How does a protein grip a surface crowded with charges of both signs? This site on a rhodanese domain-containing protein from Pseudomonadota mixes aspartates, lysines and an arginine, all well served by water, with scattered nonpolar side chains across helices and loops. The binder is a nanobody. Every structure and verdict here is computed, and none is measured.

Target: MGFKALLGRANTEIETISVDDAKDHLASKDVLFIDVRETQEVQNTGGLPGHVHVPRGFLEFIADPESPMHKPELSSGKRLVLYCASGGRSALAAKTLQDMGITDVCHIAGGYTAWVESGGPTE

Starting nanobody: EVQLVESGGGLVQPGGSLTLSCAASGFTFSIYAMAWYRQAPGKKRELVAFIRDDGLIGYMDSVKGRFTISRDNAKNSVYLQMNSLRAEDTAVYYCAAKGTGRTRLSWGQGTLVTVSS

Predicted starting complex, target first:
């Protein structure tokens, strides 16, 4: 199974939101933005205001409350809104979280690139 | 019910300043996040700035460094200080409020800002 098939399956099962919908979540304390890009990407560009950085390669270990790497913010009851550069990594990440039983998740179509092109706030 | 009333709009010259105010009632203001949106003629409504109850603030790139959002929980009010105004800032400005949970944004009626010489 190749990456297109994995993305196709993920996209049928996960919730995807637009950049405009994600902007409406900026004001909400019940939402947590999760940047799944590599550390260097975030250092080079910044991210969404208030984001928590969870590199895709550590996602499962950071999200699981039983892991010593767990970040408590991810089990706080907030809706998790994932993003990466263009939406591919975050779609797979959202699917992974659903498979782990973390179901109040979605991801941003077009990722950080679309966010910046729209003039969205960054930190 | 949530009520949001904007004021302070008007005609101003390029480079000028205006302060918008939004008076809120009908909810526990201190636990709501507040935002300003604007809608220019022929364009969709866009976020301008937000301020959360926990103090997180953000601005659209187009206004960063020129606009300042603030809130006064004692007066149930949110403000937008607009400096160095440009013609492209001409729009109807809307106050918006977001409560806890998956509630929709609540909106005010809007106040018109016109930047023209």
């Amino acid at each position: 199974m190749g990456f297109k098939a994995l993305l196709g399956r993920a996209n049928t099962e996960i919730e995807t939101i637009s950049v405009d919908d994600a902007k409406d979540h900026l004001a909400s304390k019940d939402v947590l933005f999760i940047d799944v890009r590599e550390t260097q990407e975030v250092q080079n560009t910044g991210g969404l205001p208030g984001h928590v950085h969870v590199p895709r390669g550590f996602l499962e270990f950071i999200a699981d409350p039983e892991s010593p790497m767990h970040k408590p913010e991810l089990s706080s009851g907030k809706r998790l809104v994932l993003y990466c550069a263009s939406g591919g990594r975050s779609a797979l990440a959202a699917k992974t979280l659903q498979d782990m039983g973390i179901t109040d998740v979605c991801h941003i179509a077009g990722g950080y690139t679309a966010w910046v092109e729209s003039g969205g706030p960054t930190e | 019910e949530v009520q949001l009333v904007e004021s302070g709009g008007g005609l101003v010259q390029p480079g000028g300043s205006l302060t918008l105010s939004c008076a809120a009632s009908g909810f526990t203001f201190s636990i709501y996040a507040m935002a300003w949106y604007r809608q220019a003629p022929g364009k969709k409504r866009e976020l301008v700035a937000f301020i959360r109850d926990d103090g997180l603030i953000g601005y659209m790139d187009s206004v960063k460094g020129r606009f300042t959002i603030s809130r006064d929980n004692a007066k149930n009010s949110v403000y937008l200080q607009m400096n160095s105004l440009r013609a492209e800032d001409t729009a109807v400005y809307y106050c918006a409020a977001k409560g806890t949970g998956r509630t929709r944004l609540s909106w005010g009626q809007g106040t018109l800002v016109t930047v023209s010489s």

Numbering is sequential along each chain, without an antibody scheme. At the start, the binder's framework supplies Tyr37, hydrogen-bonded to target Asp24, and Lys44, salt-bridged to target Asp20. Binder Phe50 lies against target Leu26, Ala27 and Pro49, while the CDR loops meet mainly the target's stretch from Asp24 to Asp30. Each candidate is made from, and compared with, the best design so far, called the parent.

Q: Classify the predicted effect of Gly101Tyr with Leu105Ser, both in CDR3, on affinity: enhancing, neutral or detrimental?

A: Strongly enhancing, as predicted. Gly101 offers only a backbone hydrogen bond to target Asp30. Tyrosine keeps it, lays its side chain against target His25, Asp30, Val31 and Arg79, and hydrogen-bonds to target Asp104. Ser105 gives up the leucine's contact with target Asp24, so the tyrosine is the likelier cause, although neither mutation is isolated. This candidate becomes the parent.

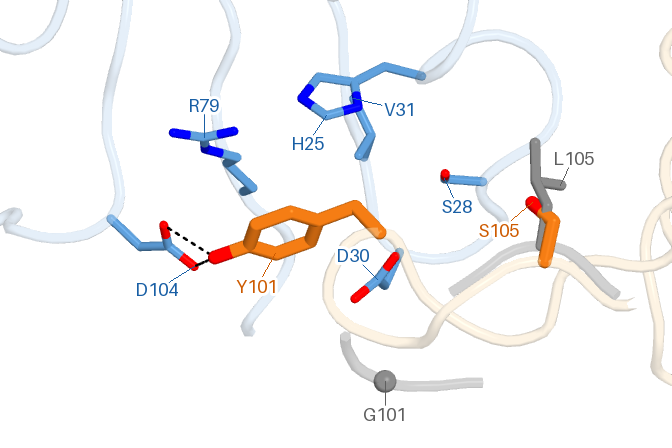
Gly101Tyr and Leu105Ser, with the old binder laid onto the new pose, old side chains gray, new ones orange, and target residues including His25, Asp30, Arg79 and Asp104 blue. Each close-up shows one of several predicted models, with close polar atoms joined by dashes; the discussion ignores those that don't recur across predictions.

Q: True or false: with Arg52Thr and Tyr59Leu in CDR2, the nanobody is predicted to bind less well than the parent.

A: True, predicted binding is far weaker. In the parent, Arg52 sits near the like charge of target Lys78, and Tyr59 grazes target Pro121. Both look dispensable, yet the candidate cannot be placed reliably on the target. The contacts do not explain why.

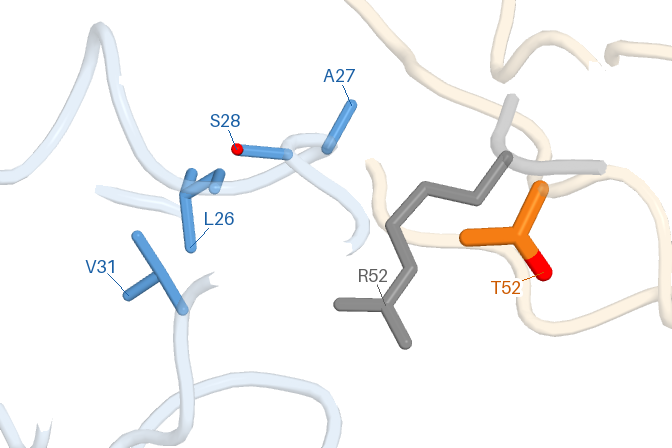
Arg52Thr, with target Leu26, Ala27, Ser28 and Val31.

Q: Give a verdict on Thr100Lys in CDR3: tighter, looser or the same predicted binding?

A: Looser in the model. Lysine rests against target Asp30 as threonine does, but the opposite charges form no salt bridge. New contacts from binder Arg52 and Asp53 to target Lys29 do not compensate. A long side chain may suit this spot poorly.

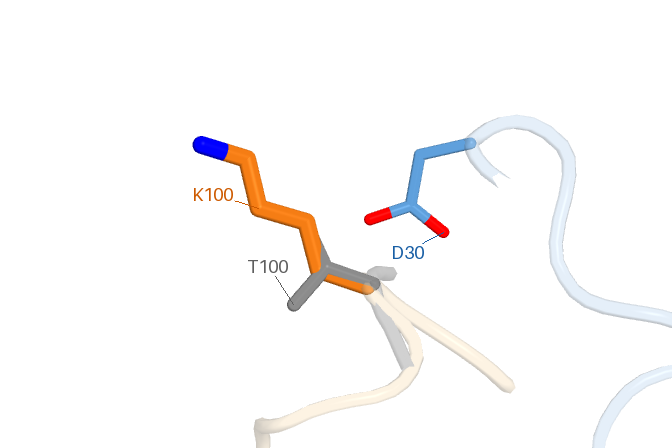
Thr100Lys beside target Asp30.

Q: Is the framework mutation Phe50Pro expected to be enhancing, neutral or detrimental for affinity?

A: Detrimental, by prediction. Phenylalanine spans target Leu26 and Pro49, whereas proline meets Leu26 and Ala27 and misses Pro49. Nearby contacts shift, and binder Met60 loses target Pro121. The shorter reach probably matters, and proline may also disturb the framework strand.

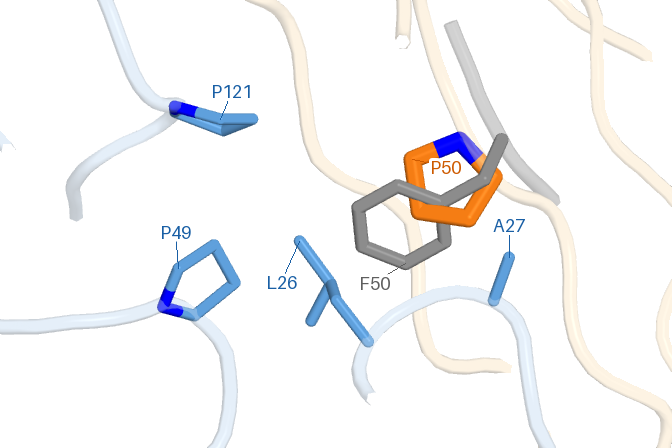
Phe50Pro, with target Leu26, Ala27, Pro49 and Pro121.

Q: True or false: with Arg52Ile in CDR2 and Thr100Arg in CDR3, modelled binding falls short of the parent's.

A: True, it is modelled to bind far less well. Arg52's position near target Lys78 and Thr100's contact with target Asp30 give way to an arrangement too uncertain to interpret. Either mutation could be responsible, since earlier candidates lacking Arg52 or carrying a long cation at position 100 also fare poorly.

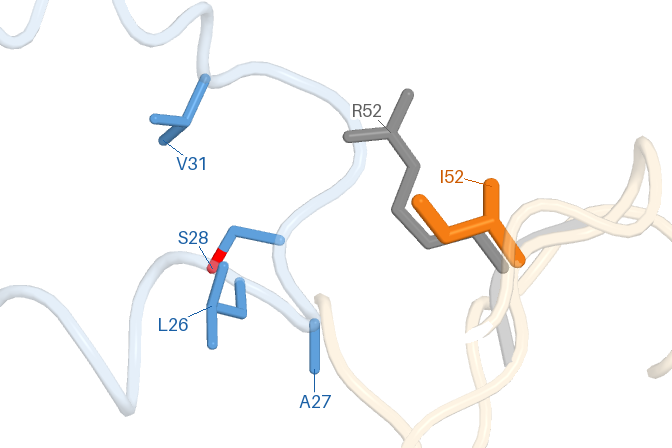
Arg52Ile, laid onto the earlier design's pose, with target Leu26, Ala27, Ser28 and Val31.

Q: What is the computed verdict on Phe50Met in the framework: tighter, looser or the same?

A: Much looser, as computed. Like proline, methionine touches target Leu26 and Ala27 but not Pro49, and binder Met60 comes away from target Lys23 and Pro121. Hydrophobicity alone seems insufficient. The broad, rigid ring may both cover this patch and help seat its neighbors.

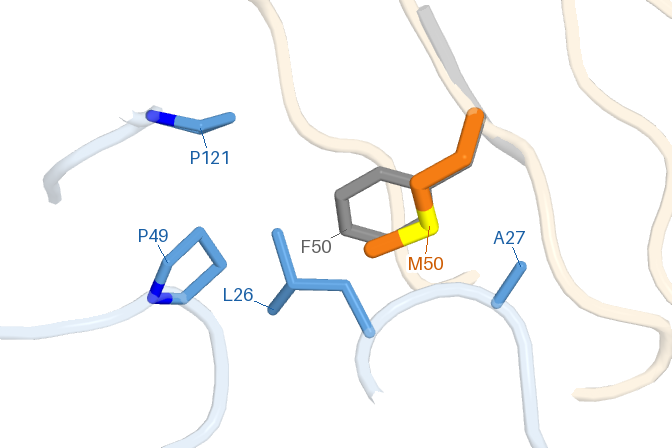
Phe50Met, with target Leu26, Ala27, Pro49 and Pro121.

Q: Classify Leu56Asp in CDR2 with Tyr101Phe in CDR3: enhancing, neutral or detrimental to predicted affinity?

A: Strongly detrimental in the prediction. Phe101 retains the ring contacts but, lacking a hydroxyl, loses the hydrogen bond to target Asp104. Asp56 abandons the leucine's contacts with target Pro49 and Gly50, a patch with little to offer a carboxylate. Both losses are plausible causes, and their shares cannot be separated.

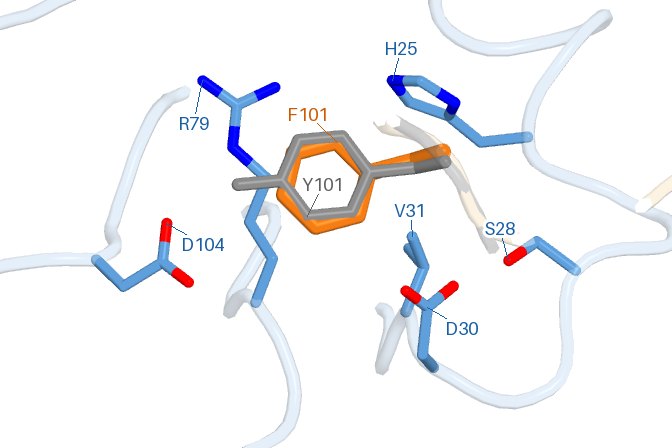
Tyr101Phe, with target His25, Asp30, Val31, Arg79 and Asp104.

Q: True or false: with Thr100Ser and Thr103Ser in CDR3, the nanobody is no longer expected to bind as well as the parent.

A: False; it is now expected to bind better. Thr100 merely rests against target Asp30, while Ser100 hydrogen-bonds to it. Dropping the methyl group may free the hydroxyl to aim at its partner. Position 103 has no lasting target contact in either form, though an indirect contribution remains possible. Both mutations pass into the new parent.

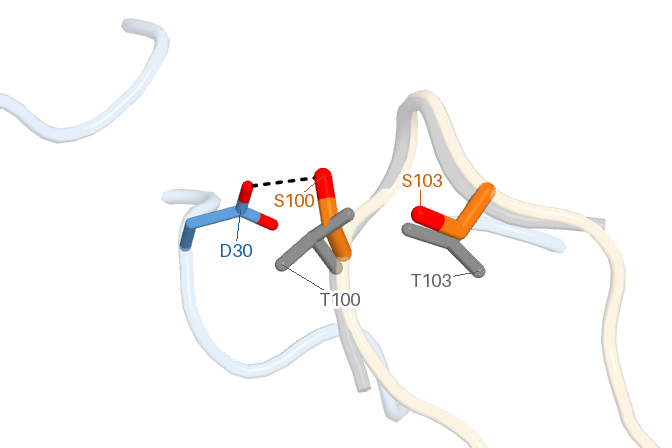
Thr100Ser and Thr103Ser, with target Asp30.

Q: Give a verdict on Lys98Glu with Ser100Asn in CDR3: tighter, looser or the same modelled binding?

A: Much looser in the model. Asn100 touches target Asp30 without the serine's hydrogen bond. Glu98 keeps the lysine's contact with target Ala27, but brings negative charge toward a stretch bearing target Asp24 and Asp30. Either change could hurt.

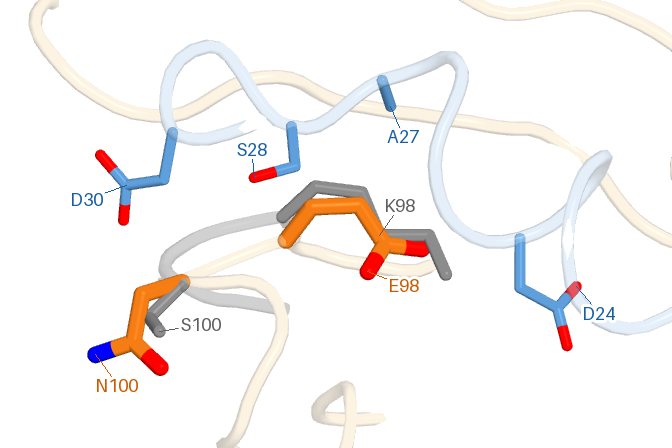
Lys98Glu and Ser100Asn, with target Asp24, Ala27, Ser28 and Asp30.

Q: Is Tyr101Arg in CDR3 enhancing, neutral or detrimental for computed affinity?

A: Detrimental, by a large computed margin. Arginine forms a salt bridge with target Asp104, but loses target His25 and brings its charge close to target Arg79. That repulsion and the missing ring probably outweigh the new ion pair.

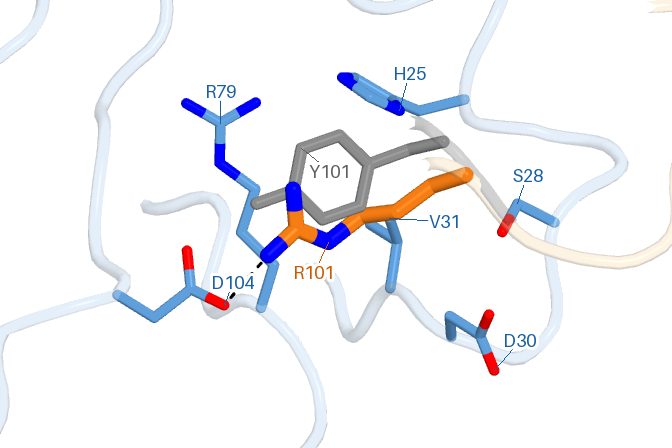
Tyr101Arg, with target His25, Asp30, Val31, Arg79 and Asp104.

Q: True or false: Phe50Glu in the framework and Arg52Glu in CDR2 leave predicted binding weaker than the parent's.

A: True, far weaker by prediction, and no dependable binding geometry emerges. In the parent, Phe50 covers target Leu26, Ala27 and Pro49, and Arg52 also touches Ala27. Glu52 might in principle attract target Lys78, but burying carboxylates against this nonpolar patch is likely to be costly.

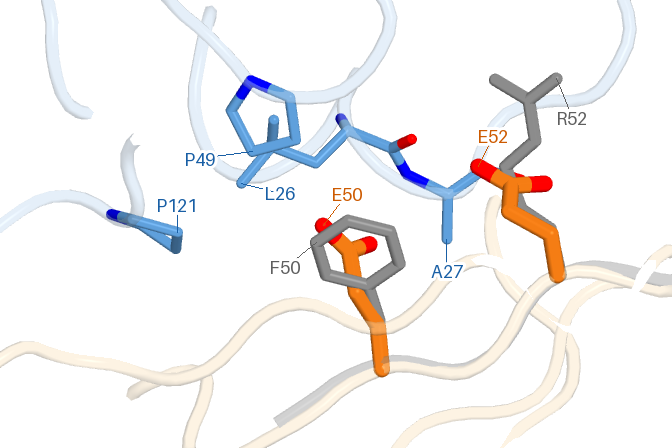
Phe50Glu and Arg52Glu, laid onto the earlier design's pose, with target Leu26, Ala27, Pro49 and Pro121.

Q: With Lys98Gly and Gly99Lys in CDR3, is expected binding tighter, looser or the same?

A: About the same, as predicted. Gly98 only brushes target Ala27, and binder Phe50 and Arg52 lose their contacts with it. Meanwhile, position 99 goes from glancing contact to a main-chain hydrogen bond with target Lys29, and binder Phe50 gains target Pro121. Gains and losses seem to cancel, and the parent stays.

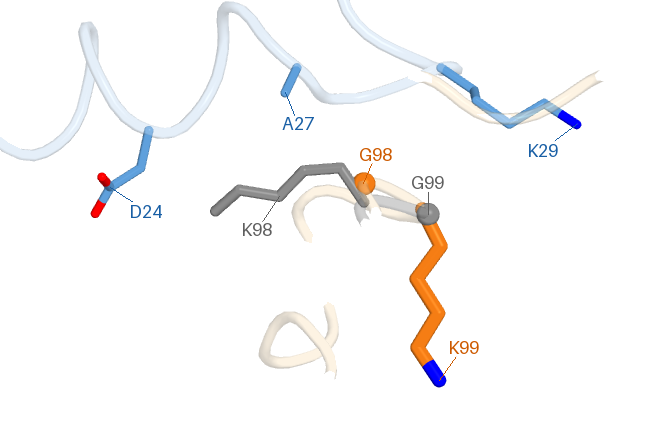
Lys98Gly and Gly99Lys, with target Asp24, Ala27 and Lys29.

Q: Classify the modelled effect of Ser100His in CDR3 on affinity: enhancing, neutral or detrimental?

A: Detrimental in the model. Histidine lies against target Asp30, but the hydrogen bond is gone. As a lone mutation, it supports the inference that a small, well-placed hydroxyl serves better here than bulk.

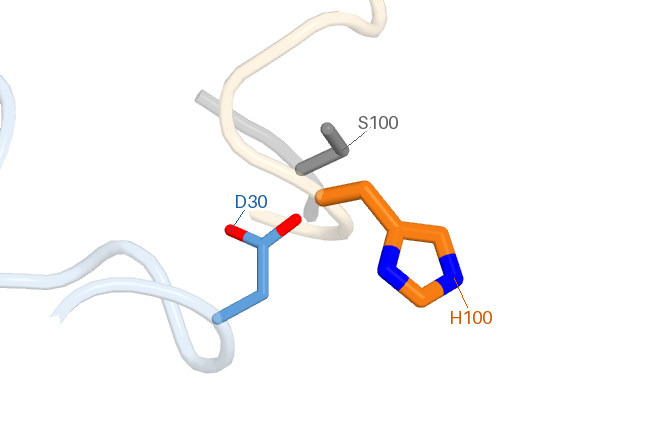
Ser100His beside target Asp30.

Q: True or false: with Tyr59Phe in CDR2 and Tyr101Asn in CDR3, the nanobody is computed to bind less well than the parent.

A: True, computed binding is much weaker. Asn101 makes backbone hydrogen bonds with target Ser28 and Asp30 and still meets Val31, but loses target His25, Arg79 and Asp104. Position 59 skims target Pro121 either way, so suspicion falls mainly on the shorter side chain at 101.

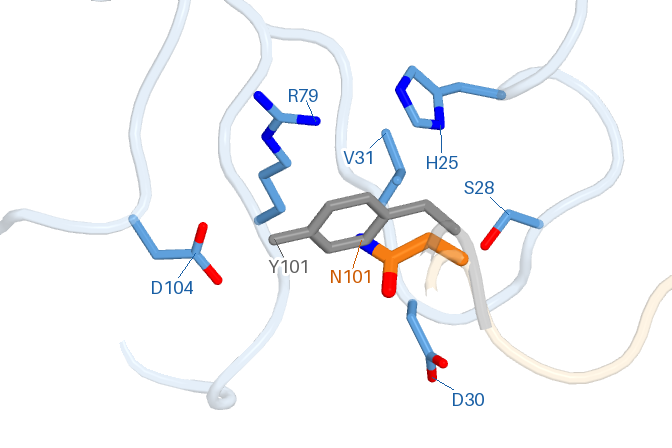
Tyr101Asn, with target His25, Ser28, Asp30, Val31, Arg79 and Asp104.

Q: Give a verdict on Asp53Ser in CDR2: tighter, looser or the same predicted binding?

A: Looser, by prediction. Asp53 only just reaches target Lys29, and serine holds no persistent contact. Opposite charges attract without close packing, which may explain why so marginal a contact matters.

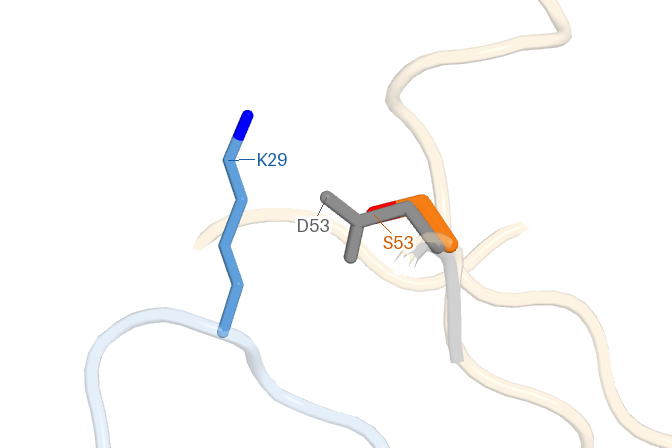
Asp53Ser, with target Lys29.

Q: Is Ala33Gly in CDR1 enhancing, neutral or detrimental for expected affinity?

A: Enhancing, in the prediction. Removing the methyl group reduces contact with target Ala27, while binder Phe50 gains target Pro121 and binder Leu56 loses target Gly50. The extra room may let the surfaces settle differently, but the contacts alone do not clearly explain the gain. This candidate becomes the parent.

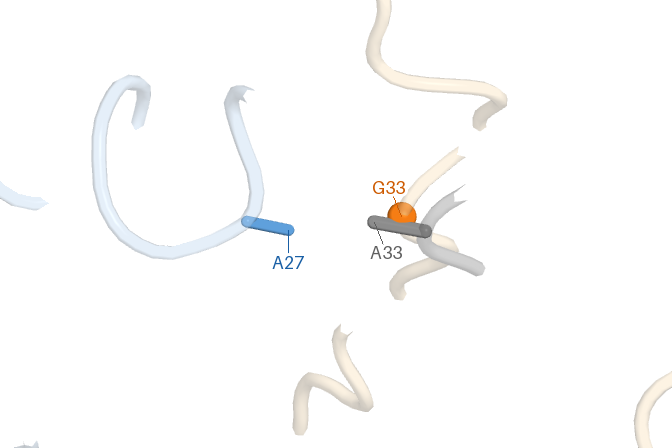
Ala33Gly, with target Ala27.

Q: True or false: with Gly99Asp and Tyr101Thr in CDR3, modelled binding is no longer as good as the parent's.

A: True, it is modelled to bind less well. This parent's Gly99 has a main-chain hydrogen bond to target Lys29, which Asp99 loses. Thr101 merely grazes target Ser28 and Asp30, surrendering the tyrosine's network, and binder Ser100 loses its bond to Asp30. The loop appears to loosen through either mutation or both.

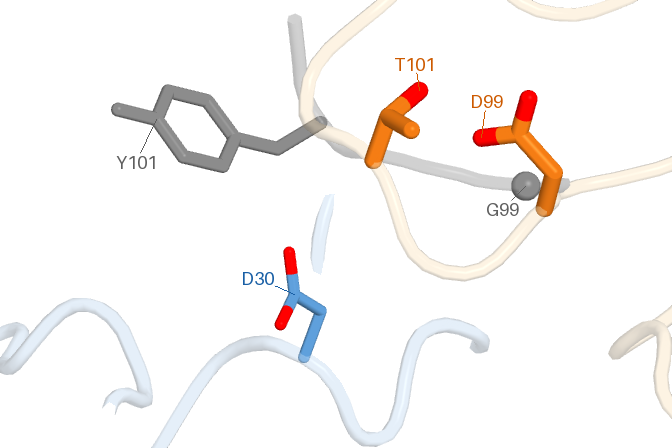
Gly99Asp and Tyr101Thr, with the old binder laid onto the new pose and target Asp30 drawn.

Q: What is the predicted verdict on Leu56Thr in CDR2 with Tyr101Lys in CDR3: tighter, looser or the same?

A: Looser, as computed. Lys101 forms a salt bridge with target Asp104 and a hydrogen bond to the backbone of target Gly77, but leaves target His25 and Val31. Thr56 scarcely reaches target Pro49, and binder Ser100 trades its bond to target Asp30 for a backbone bond with target Ser28. The new polar links apparently fail to repay these losses.

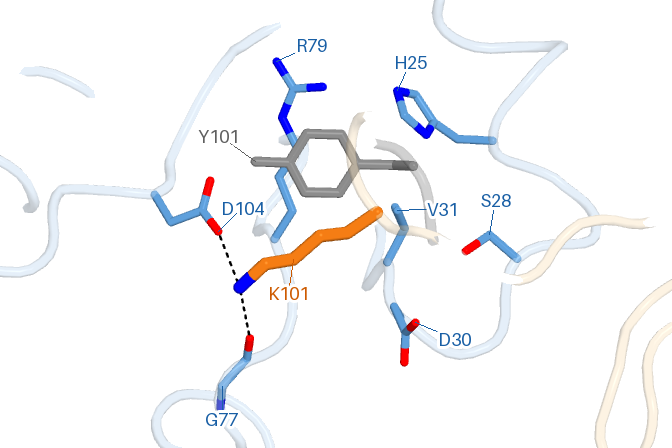
Tyr101Lys, with target His25, Asp30, Val31, Gly77, Arg79 and Asp104.

The best design overall carries Ala33Gly, Thr100Ser, Gly101Tyr, Thr103Ser and Leu105Ser. It is predicted to bind far better than the starting nanobody, with a confidently modelled interface.

Its sequence: EVQLVESGGGLVQPGGSLTLSCAASGFTFSIYGMAWYRQAPGKKRELVAFIRDDGLIGYMDSVKGRFTISRDNAKNSVYLQMNSLRAEDTAVYYCAAKGSYRSRSSWGQGTLVTVSS

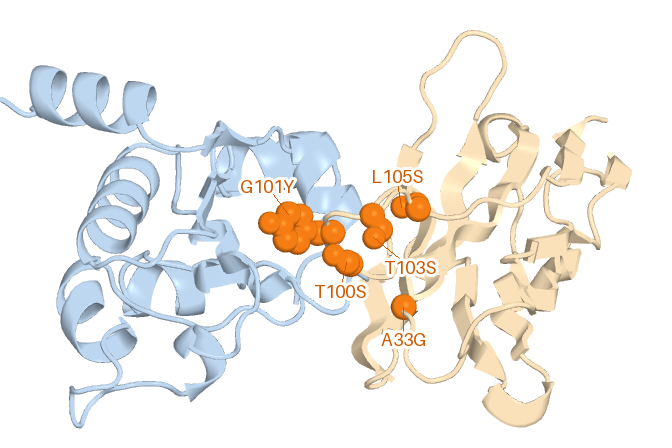
The whole final complex, with the target pale blue, the binder pale orange and side chains that differ from the start as orange spheres.

Against this target, the predictions favor a CDR3 that follows the target's loop around Asp30 closely. Binder position 101 does best with tyrosine, whose neutral ring meets target His25, Val31 and Arg79 while its hydroxyl bonds to target Asp104. Beside it, a small serine at 100 bonds to target Asp30, the backbone at 99 pairs with target Lys29, and Arg102 forms a salt bridge with target Asp104.

Over the nonpolar patch of target Leu26, Ala27 and Pro49, the predictions favor a binder with aromatic Phe50, hydrophobic Leu56 and glycine over alanine at 33. They also favor keeping Asp53 and probably Arg52, which is only ever replaced alongside another mutation. Binder Tyr37, Lys44, Met60 and Asp61 supply framework contacts whose importance is untested. The changes to avoid, by these predictions, are losing the ring at 50, adding bulk at 100, putting acids over the nonpolar patch, and exchanging Tyr101 for a short or positively charged side chain, even one that gains a salt bridge.